# Shaping a minibinder for a DinB-like protein

The binder covers a mostly helical surface on a DinB-like domain-containing protein from Wenyingzhuangia. Tyrosine rings lie among small and polar side chains there, with a loop alongside. All structures and binding effects described here are computed; none is measured.

Target, possibly one domain of the protein: MIYTIVENLQKGRSLLVDISQEQYCDKSIPPYYSSIGGHMRHILDMFHCVFSGYQNGRVDLTKRERNINVETFPSYATAYLDSIVQHLLNLEESDLSRTIQVVDDLGNGCCTVDSTLGAILAQAQSHTIHHYATIGYMLHHLGVTLKDDSFGLNPTTPKVLKY

Starting binder, 90 residues: GKREEFIKKLMEFKDASDEEKQEIIEELREFVKEEFEDEEEKEKLLEALDQLEARAEKGKNRGELYDVYYLVQAVLGPEGYNEFIKKINQ

Here is the predicted structure of the unmutated complex.
């Protein structure tokens, strides 16, 4: 599980290395006019919430960093991503069963749910895949082509051969 | 050079006790003020050191590792940073 999450994050790192700041910050795409940078920050902030709180038994997903530099500069996002990867690589398999409380806003205010580190990391992985799908649409709209042809695919989805 | 000295002291910060961290932060600030010439670069480094200090005061695993990596990238540039990351990830 841990290495699968790291591999998936490294696809985002490949994007960050290849994308221009202008493309990263572009907010012209309807209907939400979000940027690729905003999506990357949402991905990374969730992992940051996990690693900020899990040792204290409480992960608060409503307390995001919202660091504008992460949305603005691919280089800042790369450093953020690399720090999260390091936290993942420092985990032991036994850490995944560690019990935690997760605080989140599910649409009706804050809820607290009993969970485990493994469960919240799996949720963060799914959250990442969702944002990658949106980023993939945005890259297509901007006319950007990446070297990694699997970007935006679910990691469990078989690769599609191109003719 | 001055960049390698900064990185070395920053790595000492990462592993230091809470009291040593305060001393190292002040040394890093003085190092930036004395050894870097570009005002924009100095301002960015000093802001990042302020953020690092604030996170460190809140305790372990409060995100100070990403401030450390940002500082490394700011000082070494993209290529130097990527080599640094490859070394620590091996």
């Amino acid at each position: 599980m841990i290495y699968t999450i790291v591999e998936n994050l490294q696809k985002g790192r490949s994007l960050l290395v290849d994308i221009s700041q202008e493309q990263y910050c572009d907010k012209s795409i309807p209907p939400y006019y979000s940027s690729i940078g905003g999506h990357m920050r949402h991905i990374l902030d969730m992992f940051h919430c996990v690693f900020s709180g899990y040792q204290n038994g409480r992960v608060d997903l409503t307390k995001r960093e919202r660091n504008i530099n992460v949305e603005t500069f691919p280089s800042y996002a790369t450093a953020y991503l690399d720090s999260i990867v390091q936290h993942l690589l420092n985990l032991e398999e036994s850490d995944l069963s560690r019990t935690i409380q997760v605080v989140d806003d599910l649409g009706n205010g804050c809820c607290t749910v009993d969970s485990t580190l493994g469960a919240i990391l799996a949720q963060a992985q799914s959250h990442t895949i969702h944002h990658y799908a949106t980023i993939g649409y945005m890259l297509h709209h901007l006319g950007v082509t990446l070297k990694d042809d699997s970007f935006g695919l679910n990691p469990t989805t078989p690769k599609v051969l191109k003719y | 050079g001055k960049r390698e000295e900064f990185i070395k002291k920053l790595m000492e910060f990462k592993d230091a006790s809470d009291e040593e961290k305060q001393e190292i932060i002040e040394e890093l600030r003085e190092f930036v003020k004395e050894e870097f010439e570009d005002e924009e670069e100095k301002e960015k480094l000093l802001e990042a050191l302020d953020q690092l200090e604030a996170r460190a005061e809140k305790g372990k695993n409060r995100g100070e590792l990403y401030d450390v990596y940002y500082l490394v990238q700011a000082v070494l540039g993209p290529e130097g940073y990527n080599e640094f990351i490859k070394k620590i990830n091996q």

The starting binder lays helices 4 and 5 along the target's Ser75 to His87, with hydrogen bonds reaching out to Arg13 and Asn67. From helix 3, binder Arg55 forms a salt bridge with target Glu65. Each round mutates the current lead, the best design so far.

## Round 1

How does Y66T + Y70I + Y81H affect the favourability of binding?

Prediction: It goes down. In the lead, binder Tyr66 hydrogen-bonds to target Asn67 and rests against Tyr76 and Tyr80. Binder Tyr70 also touches Tyr76, while Tyr81 packs against target Asp82 and hydrogen-bonds to it. Smaller replacements may leave gaps, but the variant cannot be placed reliably, so its contacts are unknown.

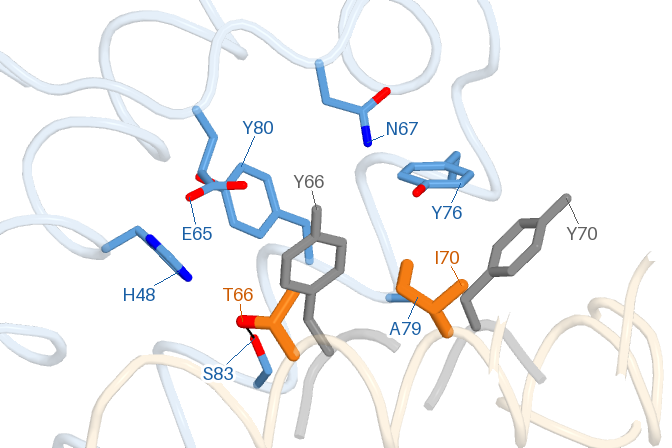
Y66T and Y70I near target Asn67, Tyr76 and Tyr80, with old side chains gray, new ones orange and target residues blue. Each close-up shows one of several predicted models, with close polar atoms joined by dashes; the text follows the consensus of the predictions, so the two can differ.

## Round 2

Does Y81R + I85T outperform the current lead?

Prediction: No, it underperforms badly. Both original helix 5 residues lie against target Asp82. Arginine could in principle pair with that acid, yet no dependable bound arrangement emerges. Complementary charge may not make up for losing a ring and a greasy neighbour.

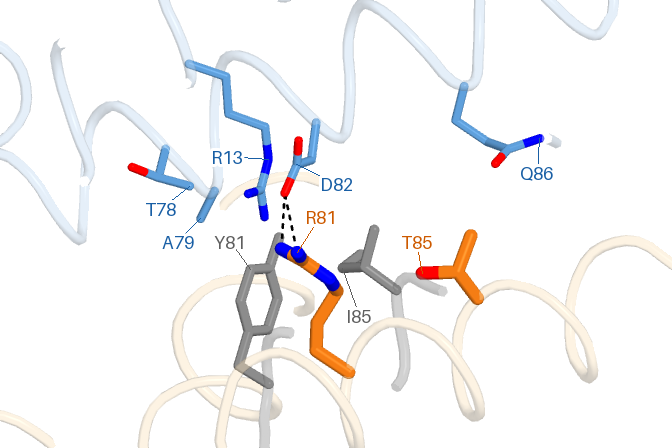
Y81R and I85T near target Arg13, Asp82 and Gln86.

## Round 3

Does binding rise after Y81N?

Prediction: No, it falls sharply, and the binder's placement becomes uncertain. This lone mutation shows that binder Tyr81 matters. Asparagine can donate hydrogen bonds, but probably lacks the reach and broad face that tyrosine offers target Asp82.

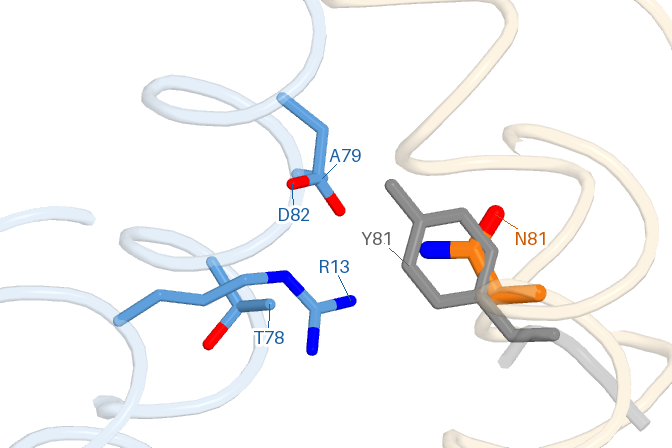
Y81N, laid onto the earlier design's pose, near target Thr78, Ala79 and Asp82.

## Round 4

What does Y66K + Y69A do to the favourability of binding?

Prediction: It drops steeply, with no trustworthy pose. Binder Tyr69, on helix 4, covers target Ala79, Asp82 and Ser83, and alanine would probably leave them exposed. Lysine at 66 also brings charge toward the target's tyrosines. Either could be responsible.

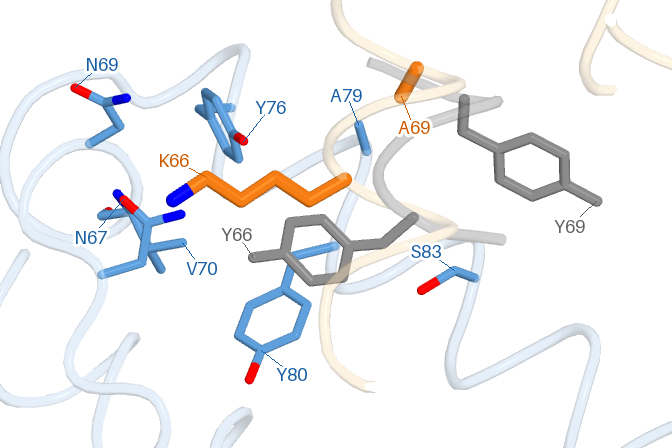
Y66K and Y69A, laid onto the earlier design's pose, near target Tyr76, Ala79, Tyr80 and Ser83.

## Round 5

Is R62I + I88V a better binder than the current lead?

Prediction: Yes, by a wide margin. Binder Arg62, on helix 4, only grazes target His48. Isoleucine nestles against His48, Phe51, Ser52 and His87, and its backbone hydrogen-bonds to His87. Binder position 88 just brushes target Gln86 before and after. The new packing at 62 is the likelier cause, though neither mutation is tested alone. Both carry forward.

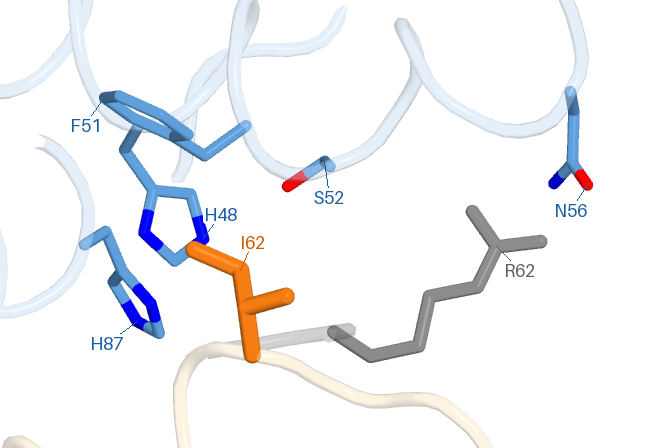
R62I near target His48, Phe51, Ser52 and His87.

## Round 6

Does binding strengthen with R55Y + V88F?

Prediction: No, it weakens greatly. Binder Tyr55 gives up the salt bridge to target Glu65 and scarcely reaches Asn67, while Phe88 finds no lasting partner. Binder Asp67 gains a hydrogen bond to target Tyr76, but Ile62 loses its backbone bond to His87 and Leu65 its packing there. The added rings appear to repay little of what is lost.

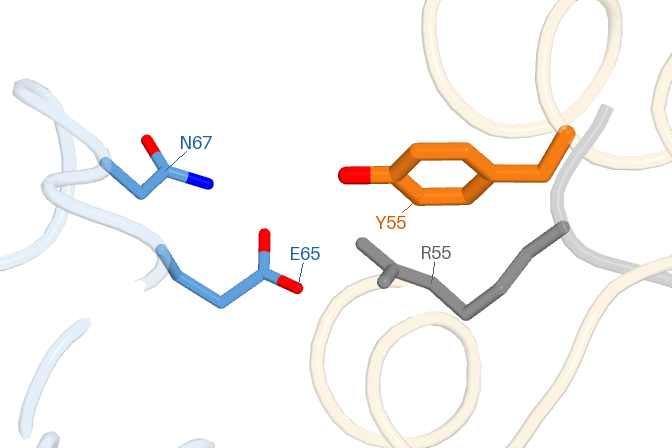
R55Y near target Glu65 and Asn67.

## Round 7

How does the favourability of binding respond to L65I + Y70W + Q73R?

Prediction: It goes far down. On helix 4, binder Leu65 fits against target Ser83, Gln86 and His87. Binder Tyr70 now hydrogen-bonds to target Tyr76, and Gln73 to the backbone of Ser75. Different branching or extra bulk could disturb these fits, but without a credible pose the cause stays open.

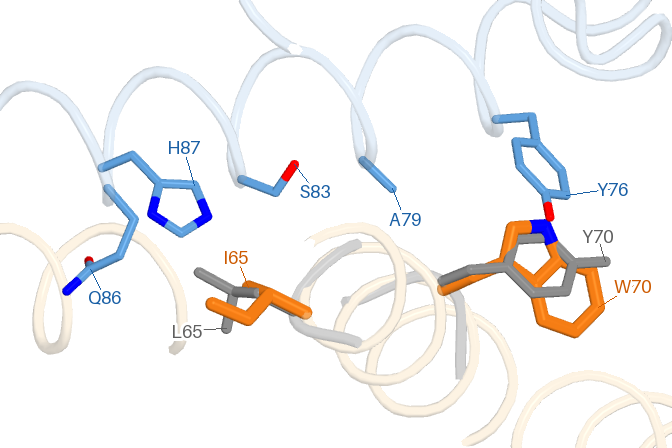
L65I and Y70W near target Tyr76, Ser83, Gln86 and His87.

## Round 8

Does Y69M + Y81L + I85L beat the current lead?

Prediction: No, it trails far behind and has no reliable placement. All three binder positions originally touch target Asp82. The replacements are hydrophobic, but leucine cannot supply Tyr81's hydrogen bond, suggesting that greasiness alone does not suit this acidic spot.

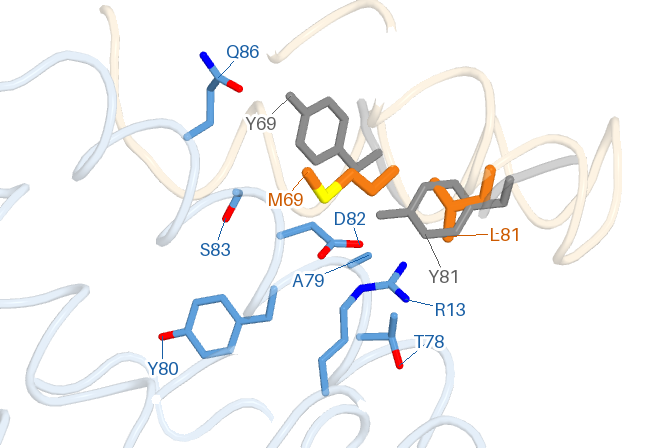
Y69M and Y81L, laid onto the earlier design's pose, near target Ala79, Asp82 and Ser83.

## Round 9

Does binding rise after E35N?

Prediction: No, it stays about flat. Binder position 35, on helix 2, makes no persistent contact with the target as either residue, so removing its charge plausibly matters little. The lead keeps Glu35.

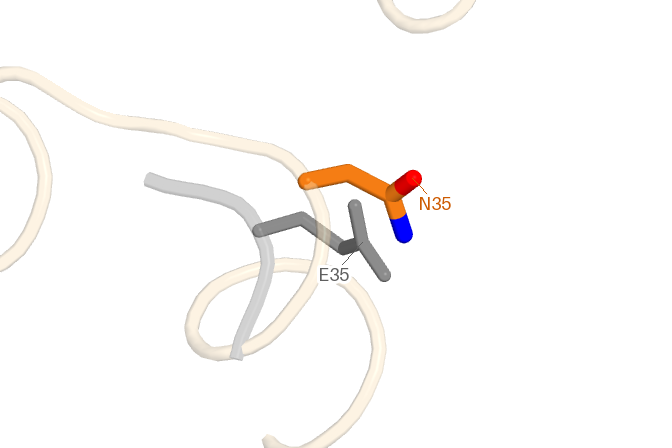
E35N, with no target residue close enough to draw.

## Round 10

How is the favourability of binding affected by Y66M?

Prediction: It goes up. Binder Tyr66 hydrogen-bonds to target Asn67 and, in this lead, touches Ala79 and Tyr80. Methionine keeps only the Tyr80 contact, so the contacts alone do not explain the gain. A slimmer nonpolar chain may simply fit better. Met66 joins the lead.

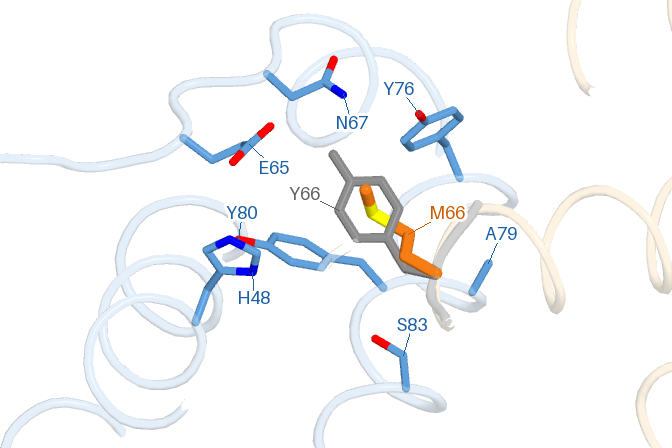
Y66M near target Asn67, Ala79 and Tyr80.

## Round 11

Does Q51M + I62A + M66I outperform the current lead?

Prediction: Yes, it does. On helix 3, binder Gln51 has no steady partner, whereas Met51 reaches target Tyr76. Binder Ile66 touches Tyr76 as well as Tyr80, and Arg55 and Asp67 gain hydrogen bonds to Tyr76.

Meanwhile, binder Ala62 gives up isoleucine's contacts, merely skimming target His48, and Leu65 leaves His87. Enclosing Tyr76, with nonpolar groups for its ring and polar partners nearby, seems to outweigh these losses. All three mutations carry forward, their separate effects unknown.

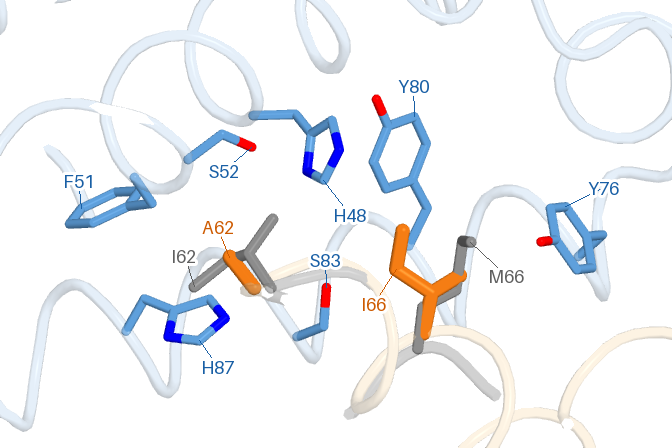
M66I and I62A near target His48, Tyr76, Tyr80 and His87.

## Round 12

Does binding improve with M51Q + Q73A?

Prediction: No, it falls a long way. Binder Gln51 leaves target Tyr76 and hardly meets Asn67, and Arg55 loses its bond to Tyr76. Binder Ala73 loses glutamine's packing and backbone hydrogen bond at target Ser75. Both losses could contribute.

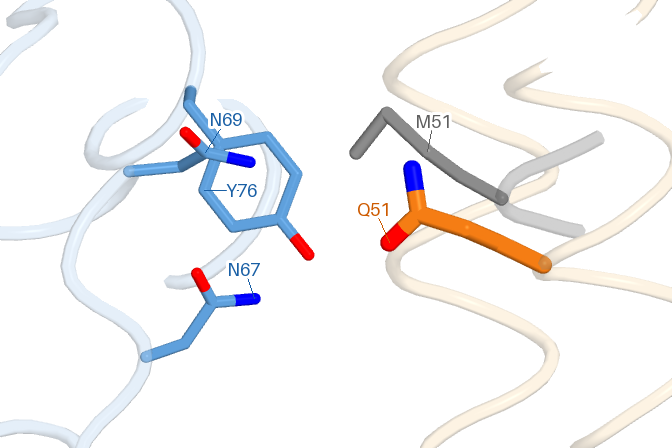
M51Q near target Asn67, Asn69 and Tyr76.

## Round 13

What happens to the favourability of binding with I66Y + I85H?

Prediction: It declines steeply. Binder Tyr66 regains its bond to target Asn67 and still touches Tyr80, His85 stays against Asp82, and Gln73 adds a bond to Ser75. However, binder positions 51, 55, 66 and 67 all lose their hold on target Tyr76. The returning ring may disrupt that cluster, although His85 could share the blame.

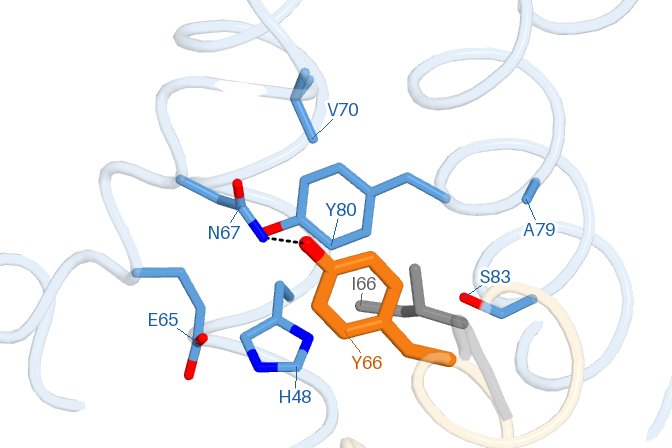
I66Y near target Asn67, Ala79 and Tyr80.

## Round 14

Is D67Y + Q73D + Y81F ahead of the current lead?

Prediction: No, it is far behind, with no convincing pose. The original binder residues hydrogen-bond to target Tyr76, Ser75 and Asp82, respectively. Tyrosine is much bulkier than aspartate, aspartate is shorter than glutamine, and phenylalanine lacks tyrosine's hydroxyl, so each bond is plausibly at risk.

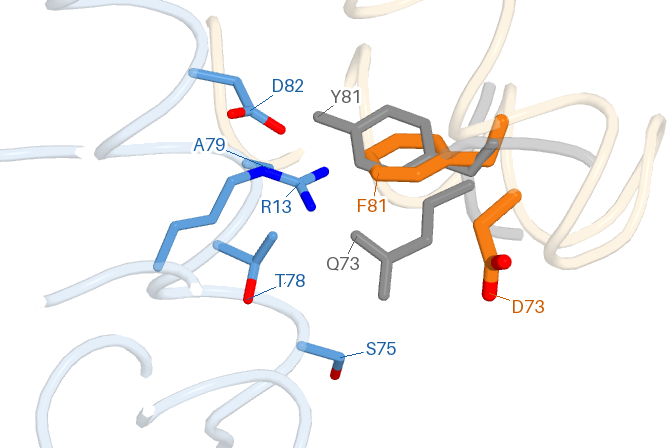
Y81F and Q73D, laid onto the earlier design's pose, near target Ser75 and Asp82.

## Round 15

Does binding rise after L71T + Q73A + Y81W?

Prediction: No, it drops heavily, and the placement is again uncertain. Binder Leu71, on helix 4, has no regular target contact. Alanine at 73 has no side-chain group to bond with target Ser75, and tryptophan at 81 presents a different shape to Asp82. These two are the likelier causes, though threonine could also unsettle the helix.

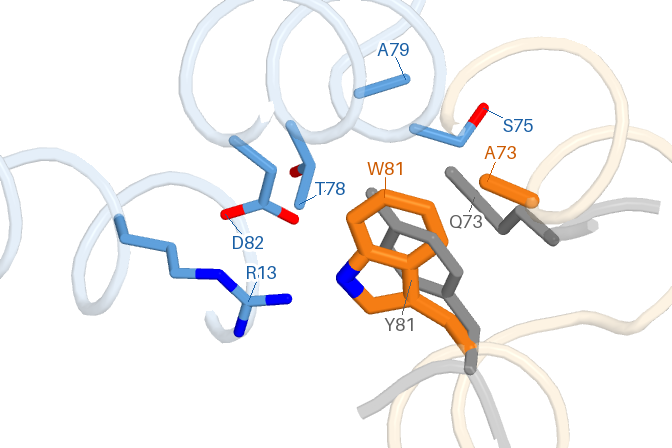
Y81W and Q73A, laid onto the earlier design's pose, near target Ser75 and Asp82.

## Round 16

How does M51Q + Y70W + I85V change the favourability of binding?

Prediction: It goes down markedly. Where binder Tyr70 touches target Ser75 and Tyr76, tryptophan touches Tyr76 and Ala79 and bonds to the Tyr76 backbone. Binder Val85 remains against target Asp82, and Leu65 regains His87. Yet binder Gln51 loses contact, and Arg55 and Asp67 lose their bonds to Tyr76. Once more, a looser hold on that tyrosine accompanies weaker predicted binding.

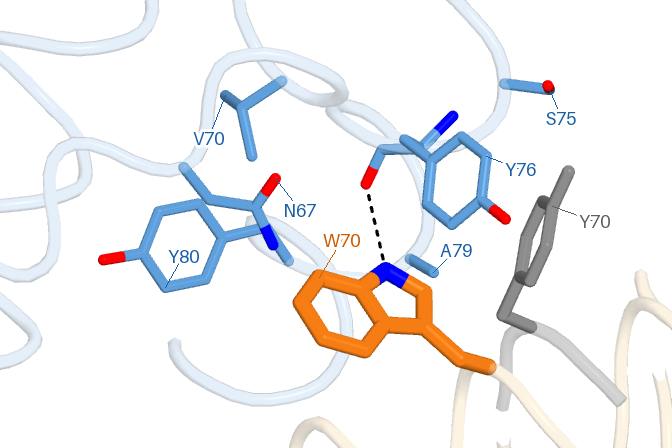
Y70W near target Ser75, Tyr76 and Ala79.

## What the target wants

The best design comes from round 11 and differs from the start by Q51M + R62A + Y66I + I88V. It is predicted to bind far better, and its modelled interface is confident.

Final binder: GKREEFIKKLMEFKDASDEEKQEIIEELREFVKEEFEDEEEKEKLLEALDMLEARAEKGKNAGELIDVYYLVQAVLGPEGYNEFIKKVNQ

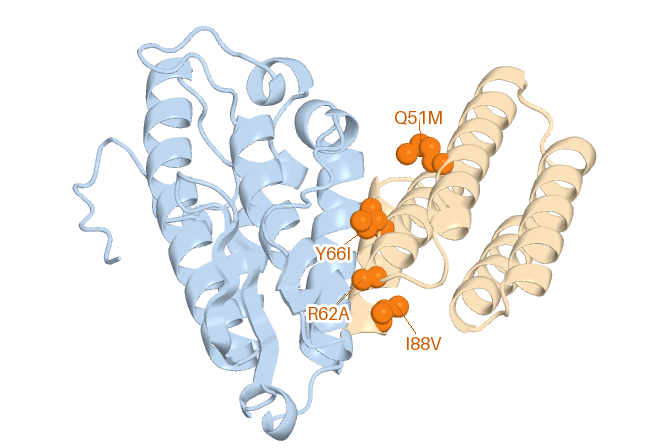
The final complex, with the target pale blue, the binder pale orange and side chains that differ from the start as orange spheres.

The predictions favour surrounding target Tyr76. Binder Met51, Ile66 and Tyr70 supply packing, while Arg55 and Asp67 supply hydrogen bonds, and Arg55 also pairs with target Glu65. Position 66 does best with a medium-sized nonpolar side chain against target Tyr80.

At target Asp82, the favoured arrangement is binder Tyr81, offering both ring and hydroxyl, flanked by Tyr69 and Ile85. Every variant replacing Tyr81 fares worse, though only asparagine is tested alone. The best design also keeps Gln73 bonded to the target's Ser75 backbone, Leu65 against Ser83 and Gln86, and Asn82 bonded to Arg13. Binder position 62 can be small in this setting.

The predictions argue against stripping the tyrosines at binder positions 69 and 81, shortening Gln73, or trading the contacts around target Tyr76 for a bulkier ring or a new hydrogen bond. Most of this evidence comes from combined mutations, so it supports these groups of contacts more firmly than any single choice.